Mutating a nanobody against an EfeO-type cupredoxin-like protein

The target, an EfeO-type cupredoxin-like domain-containing protein from Pseudomonadota: MLMLFLIATDVVAQTPEFEIEIREHLFYPSELRIPAGQKIKLIIRNLDATPEEFESYELNREKVIVGNSQGIVFIGPLKAGEYPFFGEFNPKTAQGKVIVE

The starting nanobody (VHH): QVQLQESGGGLVQPGGSLRLSCAASGFTFSDYYMSWVRQAPGEGREWVSYISPDGSTIYYADSVKGRFTIARDNVKNTLYLLMDSLKSDDTAVYYCARLDVRDDDDTPRGLSIVWGQGTQVTVSS

Folding the sequences together gives this model.
Amino acid sequence: MLMLFLIATDVVAQTPEFEIEIREHLFYPSELRIPAGQKIKLIIRNLDATPEEFESYELNREKVIVGNSQGIVFIGPLKAGEYPFFGEFNPKTAQGKVIVE
Amino acid sequence: QVQLQESGGGLVQPGGSLRLSCAASGFTFSDYYMSWVRQAPGEGREWVSYISPDGSTIYYADSVKGRFTIARDNVKNTLYLLMDSLKSDDTAVYYCARLDVRDDDDTPRGLSIVWGQGTQVTVSS
């Protein structure tokens, strides 16, 4: 007599993670699309030797990432819209936006 | 309250030397990256140098490598910048800055970097 056991696996909700790289004083991607209404974990990897400051007035966030390191910035929950960000120390090149949809 | 007080700026001829100091108070100095940042009139701020908490990791901008030396004294809570072979392009206000590089859940604006008031360095013939 064979007894069949059903194993249920629980799905654990996780904070969605998105990556941004800084290299050559540019953000990659420069336009990041994220879902509305959720807390988001933003991982910012600085591949340049110089520090950069991820800064956004609309996100109310400011984070220094020294050269050849990474930093984590949490954002949201956000309403749909566009949220510009920039690099404080390379503002002419280090520009981008978060597009929330 | 966190305070950073720069000193040692002044007027110097090209080829001259200056030593900048930054006295820190109101926080555990040895826990933080410290940096020098300069701003020339009408220009953006430029990273000059930074130094890790224990002094083991140091960065210099290409424009100052071989001429400037950053150092920290974690007993006296003081950051230094030794500036040699000064050029007219080095004319700027020099700011001491404390960098918080920790991975907190949220970093409110105005807390990632704490700035000193700056000290003027003028290099002219």

The site centered on the target stretch from N60 to G67, where the charged R61, E62 and K63 lead into the hydrophobic V64 and V66, with P51 and F89 nearby. The nanobody laid Y33 (CDR1), Y50 and Y59 (CDR2), and framework W47 and W115 over the less polar part, while its CDR3 ran along the charged stretch. Both chains are numbered sequentially, without an antibody numbering scheme. All the structures and binding effects described here were computed, and none was measured.

The first mutant, I113L in CDR3, was expected to be a weaker binder than the starting design. Isoleucine had rested against target V64 and F89, whereas leucine reached only V64. The two side chains are the same size but branch differently, so the lost contact with the F89 ring was the likely cost. The starting sequence remained the working design.

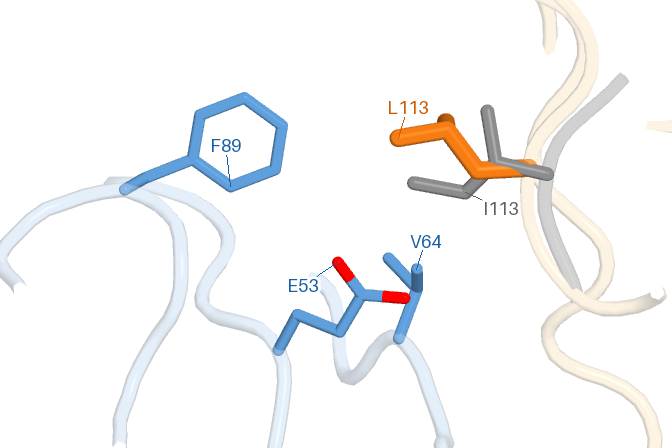
I113L beside target E53, V64 and F89, with the old side chain in gray, the new one in orange and target residues in blue. Here and below, any dashes link polar atoms that lie close in one sampled model; the text counts only contacts that most of the models share.

With D100G + R102P, predicted affinity fell. Binder D100 had only grazed target K63 and V64, while R102 had a backbone hydrogen bond with K63. The mutant could not be placed on the target reliably, so its contacts are unknown. Glycine loosens a backbone and proline restricts it, and either could have disturbed CDR3. Neither was kept.

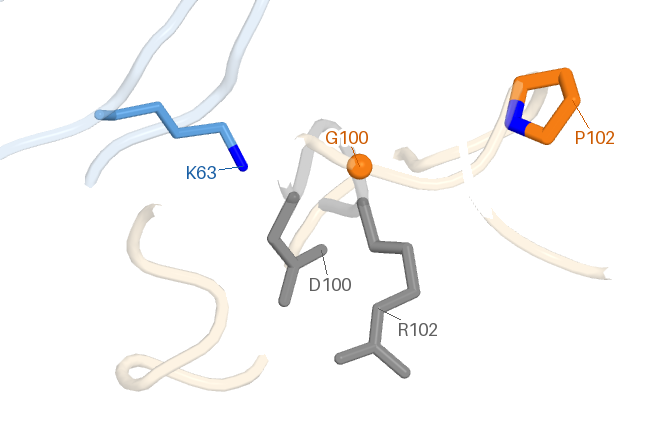
D100G + R102P, shown with target K63.

Y33F in CDR1 was predicted to be harmless, though no improvement. Both rings lay against target V66, which suggests that the ring made this contact and the hydroxyl added little. The working design kept its tyrosine.

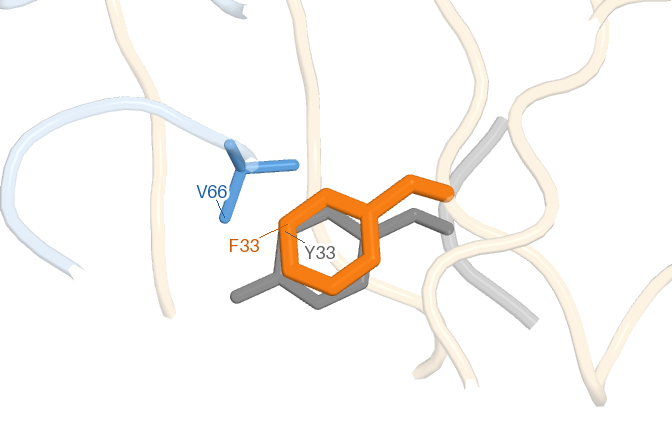
Y33F next to target V66.

T107S + S112A was computed to be favorable. Binder T107 had hardly reached target R61, but S107 formed a backbone-to-backbone hydrogen bond with target E62. At binder position 112, alanine stayed against E62 and gave up the serine's hydrogen bond to the backbone of target V64. Removing threonine's branch may have let the loop settle against the target strand, although neither mutation was tested alone. Both went into the working design.

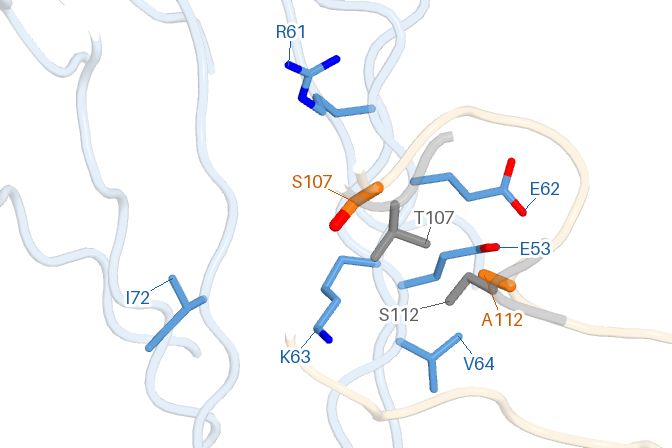
T107S + S112A among target E53, R61, E62, K63, V64 and I72.

Predicted affinity fell sharply with S107D + I113N. In the working design, S107 bonded to the backbone of target E62 and I113 covered target V64 and F89, but the mutant gave no dependable binding geometry. An aspartate near E62 could be repelled, and a short, polar asparagine is a poor partner for a phenyl ring. Either or both may have been responsible, and the pair was dropped.

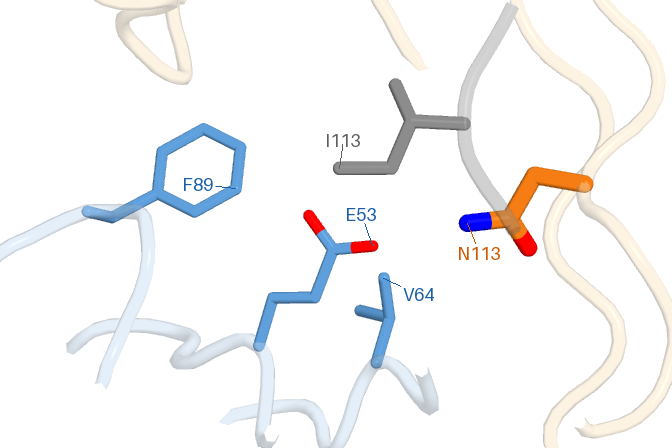
The I113N mutation with target E53, V64 and F89.

Y50G + L99I was predicted to be harmful and was also set aside. Binder Y50 had lain against target P51 and V66 and hydrogen-bonded to the backbone of G67, while glycine made no lasting contact. Binder position 99 touched target V64 with either side chain. The missing tyrosine is therefore the more plausible cause, though a contribution from L99I cannot be excluded.

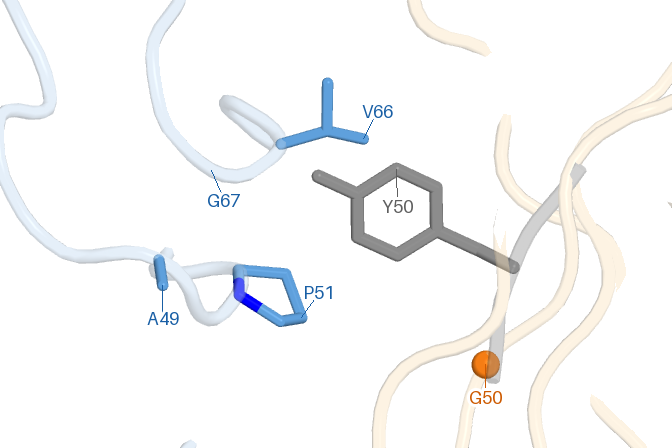
The Y50G mutation with target A49, P51, V66 and G67.

The M34D mutant, in CDR1, was expected to be a much stronger binder. Neither methionine nor aspartate held a consistent contact with the target, so the contacts do not explain the result. This position usually points into the core of a nanobody, and a change there might shift the neighboring loops. A buried charge can also cost folding stability, which would be worth checking experimentally. M34D was carried forward.

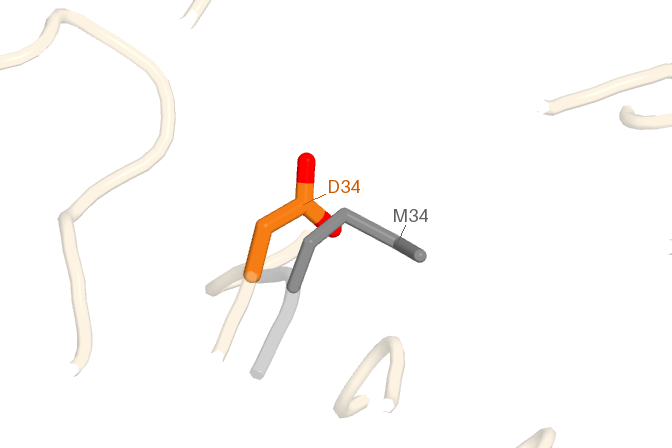
M34D on the binder, with no target residue near enough to be drawn.

With I113K, predicted affinity rose. Isoleucine had touched target V64 and F89. Lysine let go of V64, stayed on F89, lay against target E53 and formed salt bridges with E53, E62 and E88. Binder R109 also gained a backbone hydrogen bond with target N60. Lysine seems to suit this spot because its hydrocarbon stem can cover the aromatic ring while its charged tip reaches the surrounding carboxylates. It joined the working design.

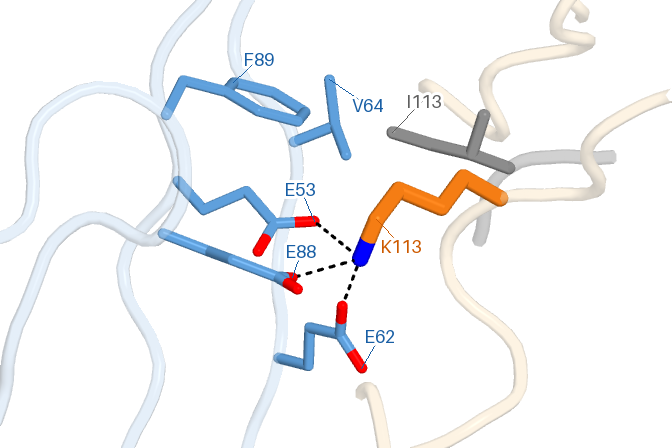
I113K among target E53, E62, V64, E88 and F89.

P108Q + G110Y was computed to be unfavorable. Glutamine settled against target N60, which the proline had only brushed, but tyrosine lost the backbone hydrogen bond between binder G110 and target E62 and found no stable contact of its own. The backbone bonds from binder D106 to target R61 and from binder S107 to target E62 also disappeared, as did the salt bridge from binder R109 to target E55. A new contact between binder L99 and target P51 did not compensate. The loop may need the proline, the glycine or both to hold its shape, and both were retained.

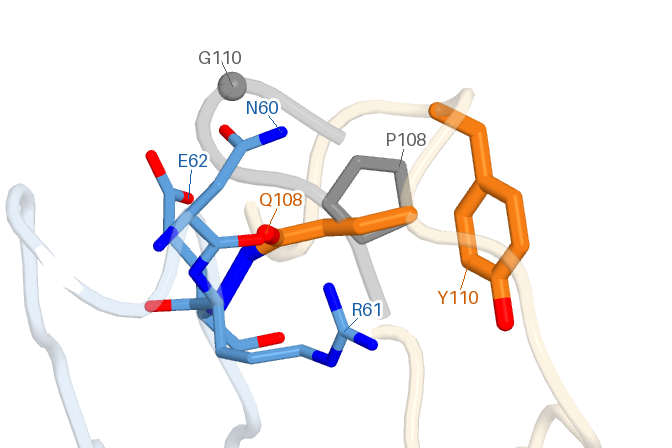
P108Q + G110Y alongside target N60, R61 and E62.

R109H was predicted to be harmful. Arginine had paired with target E55, stretched across Y57, N60, R61 and E62, and made a backbone hydrogen bond with N60. Histidine maintained none of this, and the backbone bonds of binder D106, S107 and G110 went too, although D106 picked up a salt bridge with target K39. Shorter and mostly uncharged, histidine probably could not anchor the loop in the same place. The arginine stayed.

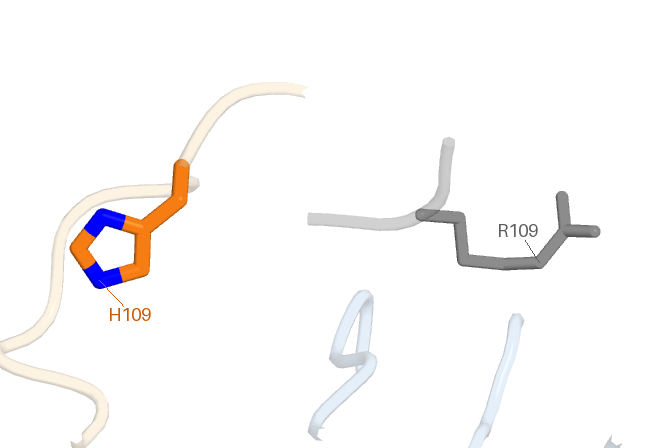
R109H, with the old binder laid onto the new pose and no target residue close enough to be drawn.

Y59T in CDR2 made predicted affinity fall steeply. The tyrosine had covered target A49 and T50, whereas threonine only skimmed A49. Binder K113 gained a contact with target V64, but that was not enough. Threonine keeps a hydroxyl and lacks the ring, so reach and a broad flat surface appear to be what this target loop called for. The mutation was discarded.

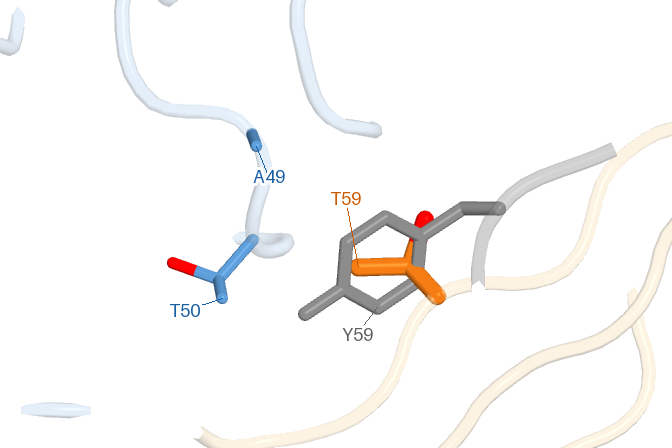
Y59T facing target A49 and T50.

The Y50F mutant was expected to be a far weaker binder. In the working design, Y50 hydrogen-bonded to the backbone of target A49 and G67 and sat against P51 and V66. Phenylalanine lacked those bonds and lay against target P51 and F89 instead. Its neighbors shifted as well: binder W47 left target T50 and P51, and binder Y59 left target A49. New contacts appeared from binder Y33, R45 and L99 to target P51, E88 and F89, respectively. The hydroxyl, dispensable at binder position 33, seems here to have held the whole face in register. Y50 was kept.

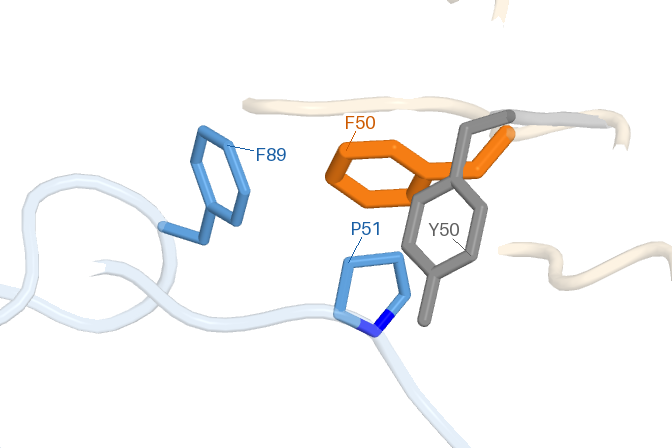
Y50F with target P51 and F89, the old binder laid onto the new pose.

D100E + R102D was computed to be strongly unfavorable. Binder D100 had lightly touched target V64 and R102 had its backbone bond with target K63, but neither replacement stayed in contact. Binder D105 formed a salt bridge with K63 and engaged target I72 and F74, while binder Y50 lost its bond to target G67 and binder D106 and S107 lost their backbone bonds. Reversing a charge in a loop already rich in aspartate may have rearranged it, though the two mutations were not separated. The working design was unchanged.

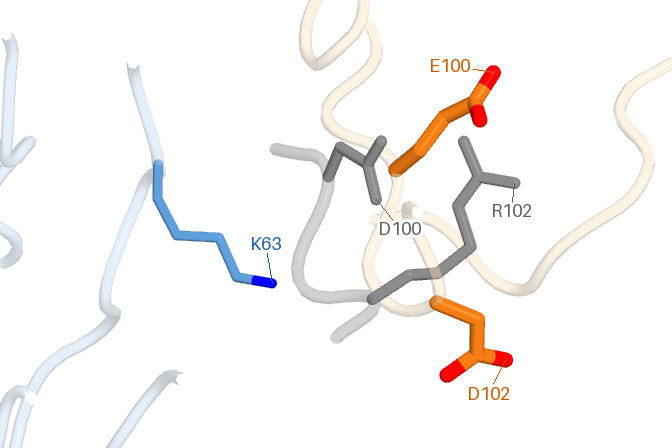
D100E + R102D, shown with target K63.

For D106Y + S107G, predicted affinity fell. Tyrosine lost the backbone bond that binder D106 had made with target R61 and established nothing in its place. Glycine only brushed target N60 and R61, where serine had bonded to E62 and leaned on K63. Binder L99 gained a contact with target P51. Side chains influence where a backbone sits, so added bulk at 106 or added flexibility at 107 could have drawn the loop off the strand. The pair was not adopted.

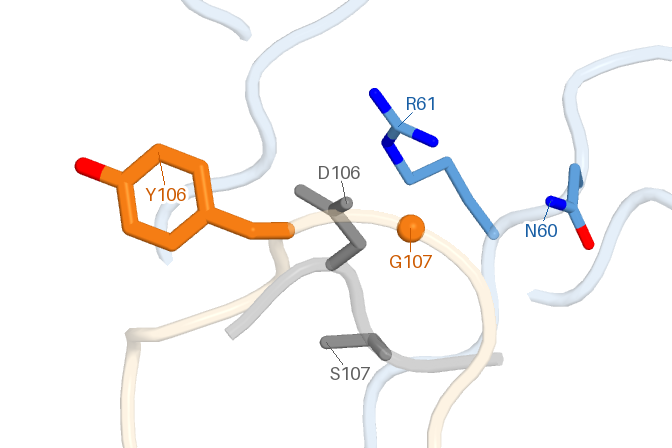
D106Y + S107G near target N60 and R61, with the old binder laid onto the new pose.

R109W was predicted to be very harmful. Tryptophan still covered target N60, R61 and E62 and hydrogen-bonded to N60, but it lacked the arginine's salt bridge to target E55 and its contact with target Y57. Binder D106 and S107 lost their backbone bonds and binder K113 lost its salt bridge to target E88, while binder L99 gained target P51. Taken with R109H, this suggests that a ring cannot stand in for a long, flexible, positively charged side chain here. R109 remained.

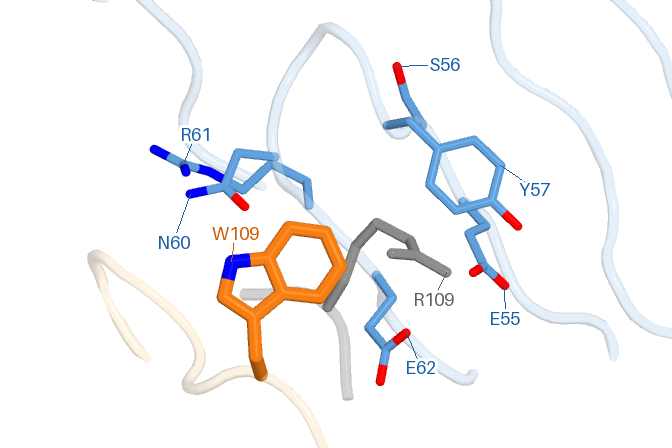
R109W among target E55, S56, Y57, N60, R61 and E62.

S107A left predicted affinity about where it was. Alanine preserved the backbone-to-backbone hydrogen bond with target E62 and lost the serine's contact with target K63. The backbone pairing therefore seems to have mattered more than the hydroxyl. With nothing gained, the working design kept serine.

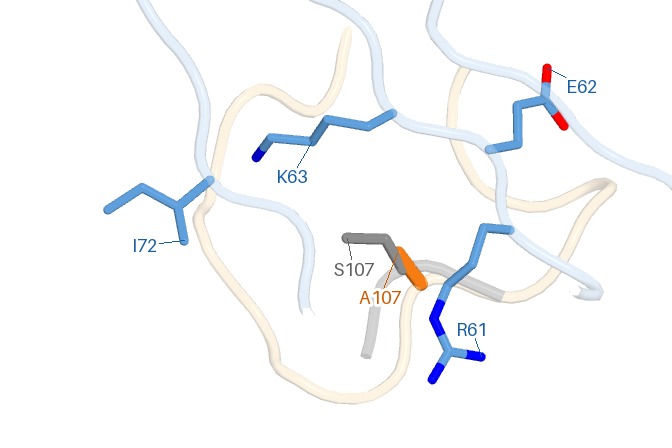
S107A beside target R61, E62, K63 and I72.

The best design overall was M34D + T107S + S112A + I113K. Its interface was modelled with confidence, and it was expected to be a much stronger binder than the starting nanobody.

Its sequence: QVQLQESGGGLVQPGGSLRLSCAASGFTFSDYYDSWVRQAPGEGREWVSYISPDGSTIYYADSVKGRFTIARDNVKNTLYLLMDSLKSDDTAVYYCARLDVRDDDDSPRGLAKVWGQGTQVTVSS

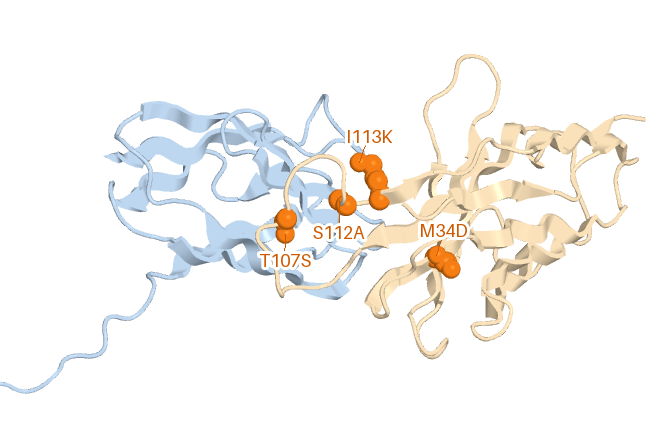
The whole final complex, with the target in pale blue, the binder in pale orange and the side chains that differ from the start as orange spheres.

For this target, the predictions favor aromatic side chains over the less polar patch. Binder position 50 wants tyrosine, with its hydroxyl bonded to the target backbone at A49 and G67, and position 59 wants a large ring over target A49 and T50. Position 33 accepts tyrosine or phenylalanine against target V66. Binder W47 and D103 also sit in the modelled interface, but were never varied. At the target's acidic residues the predictions favor long, positive side chains: arginine at binder 109 for target E55, and lysine at binder 113 to lie on target F89 and reach E53, E62 and E88.

They also favor a CDR3 whose backbone can hydrogen-bond along target R61 to K63. That went with serine or alanine at binder 107, alanine at 112, and R102, D106, P108 and G110 left in place, though most of this evidence came from paired mutations. Aspartate at binder 34 is strongly favored for reasons the contacts do not reveal. The changes to avoid in the binder are trimming Y50 or Y59, putting a ring at 109, losing the contact between 113 and target F89, and adding bulk, negative charge, or a new glycine or proline to the part of CDR3 that follows the target strand.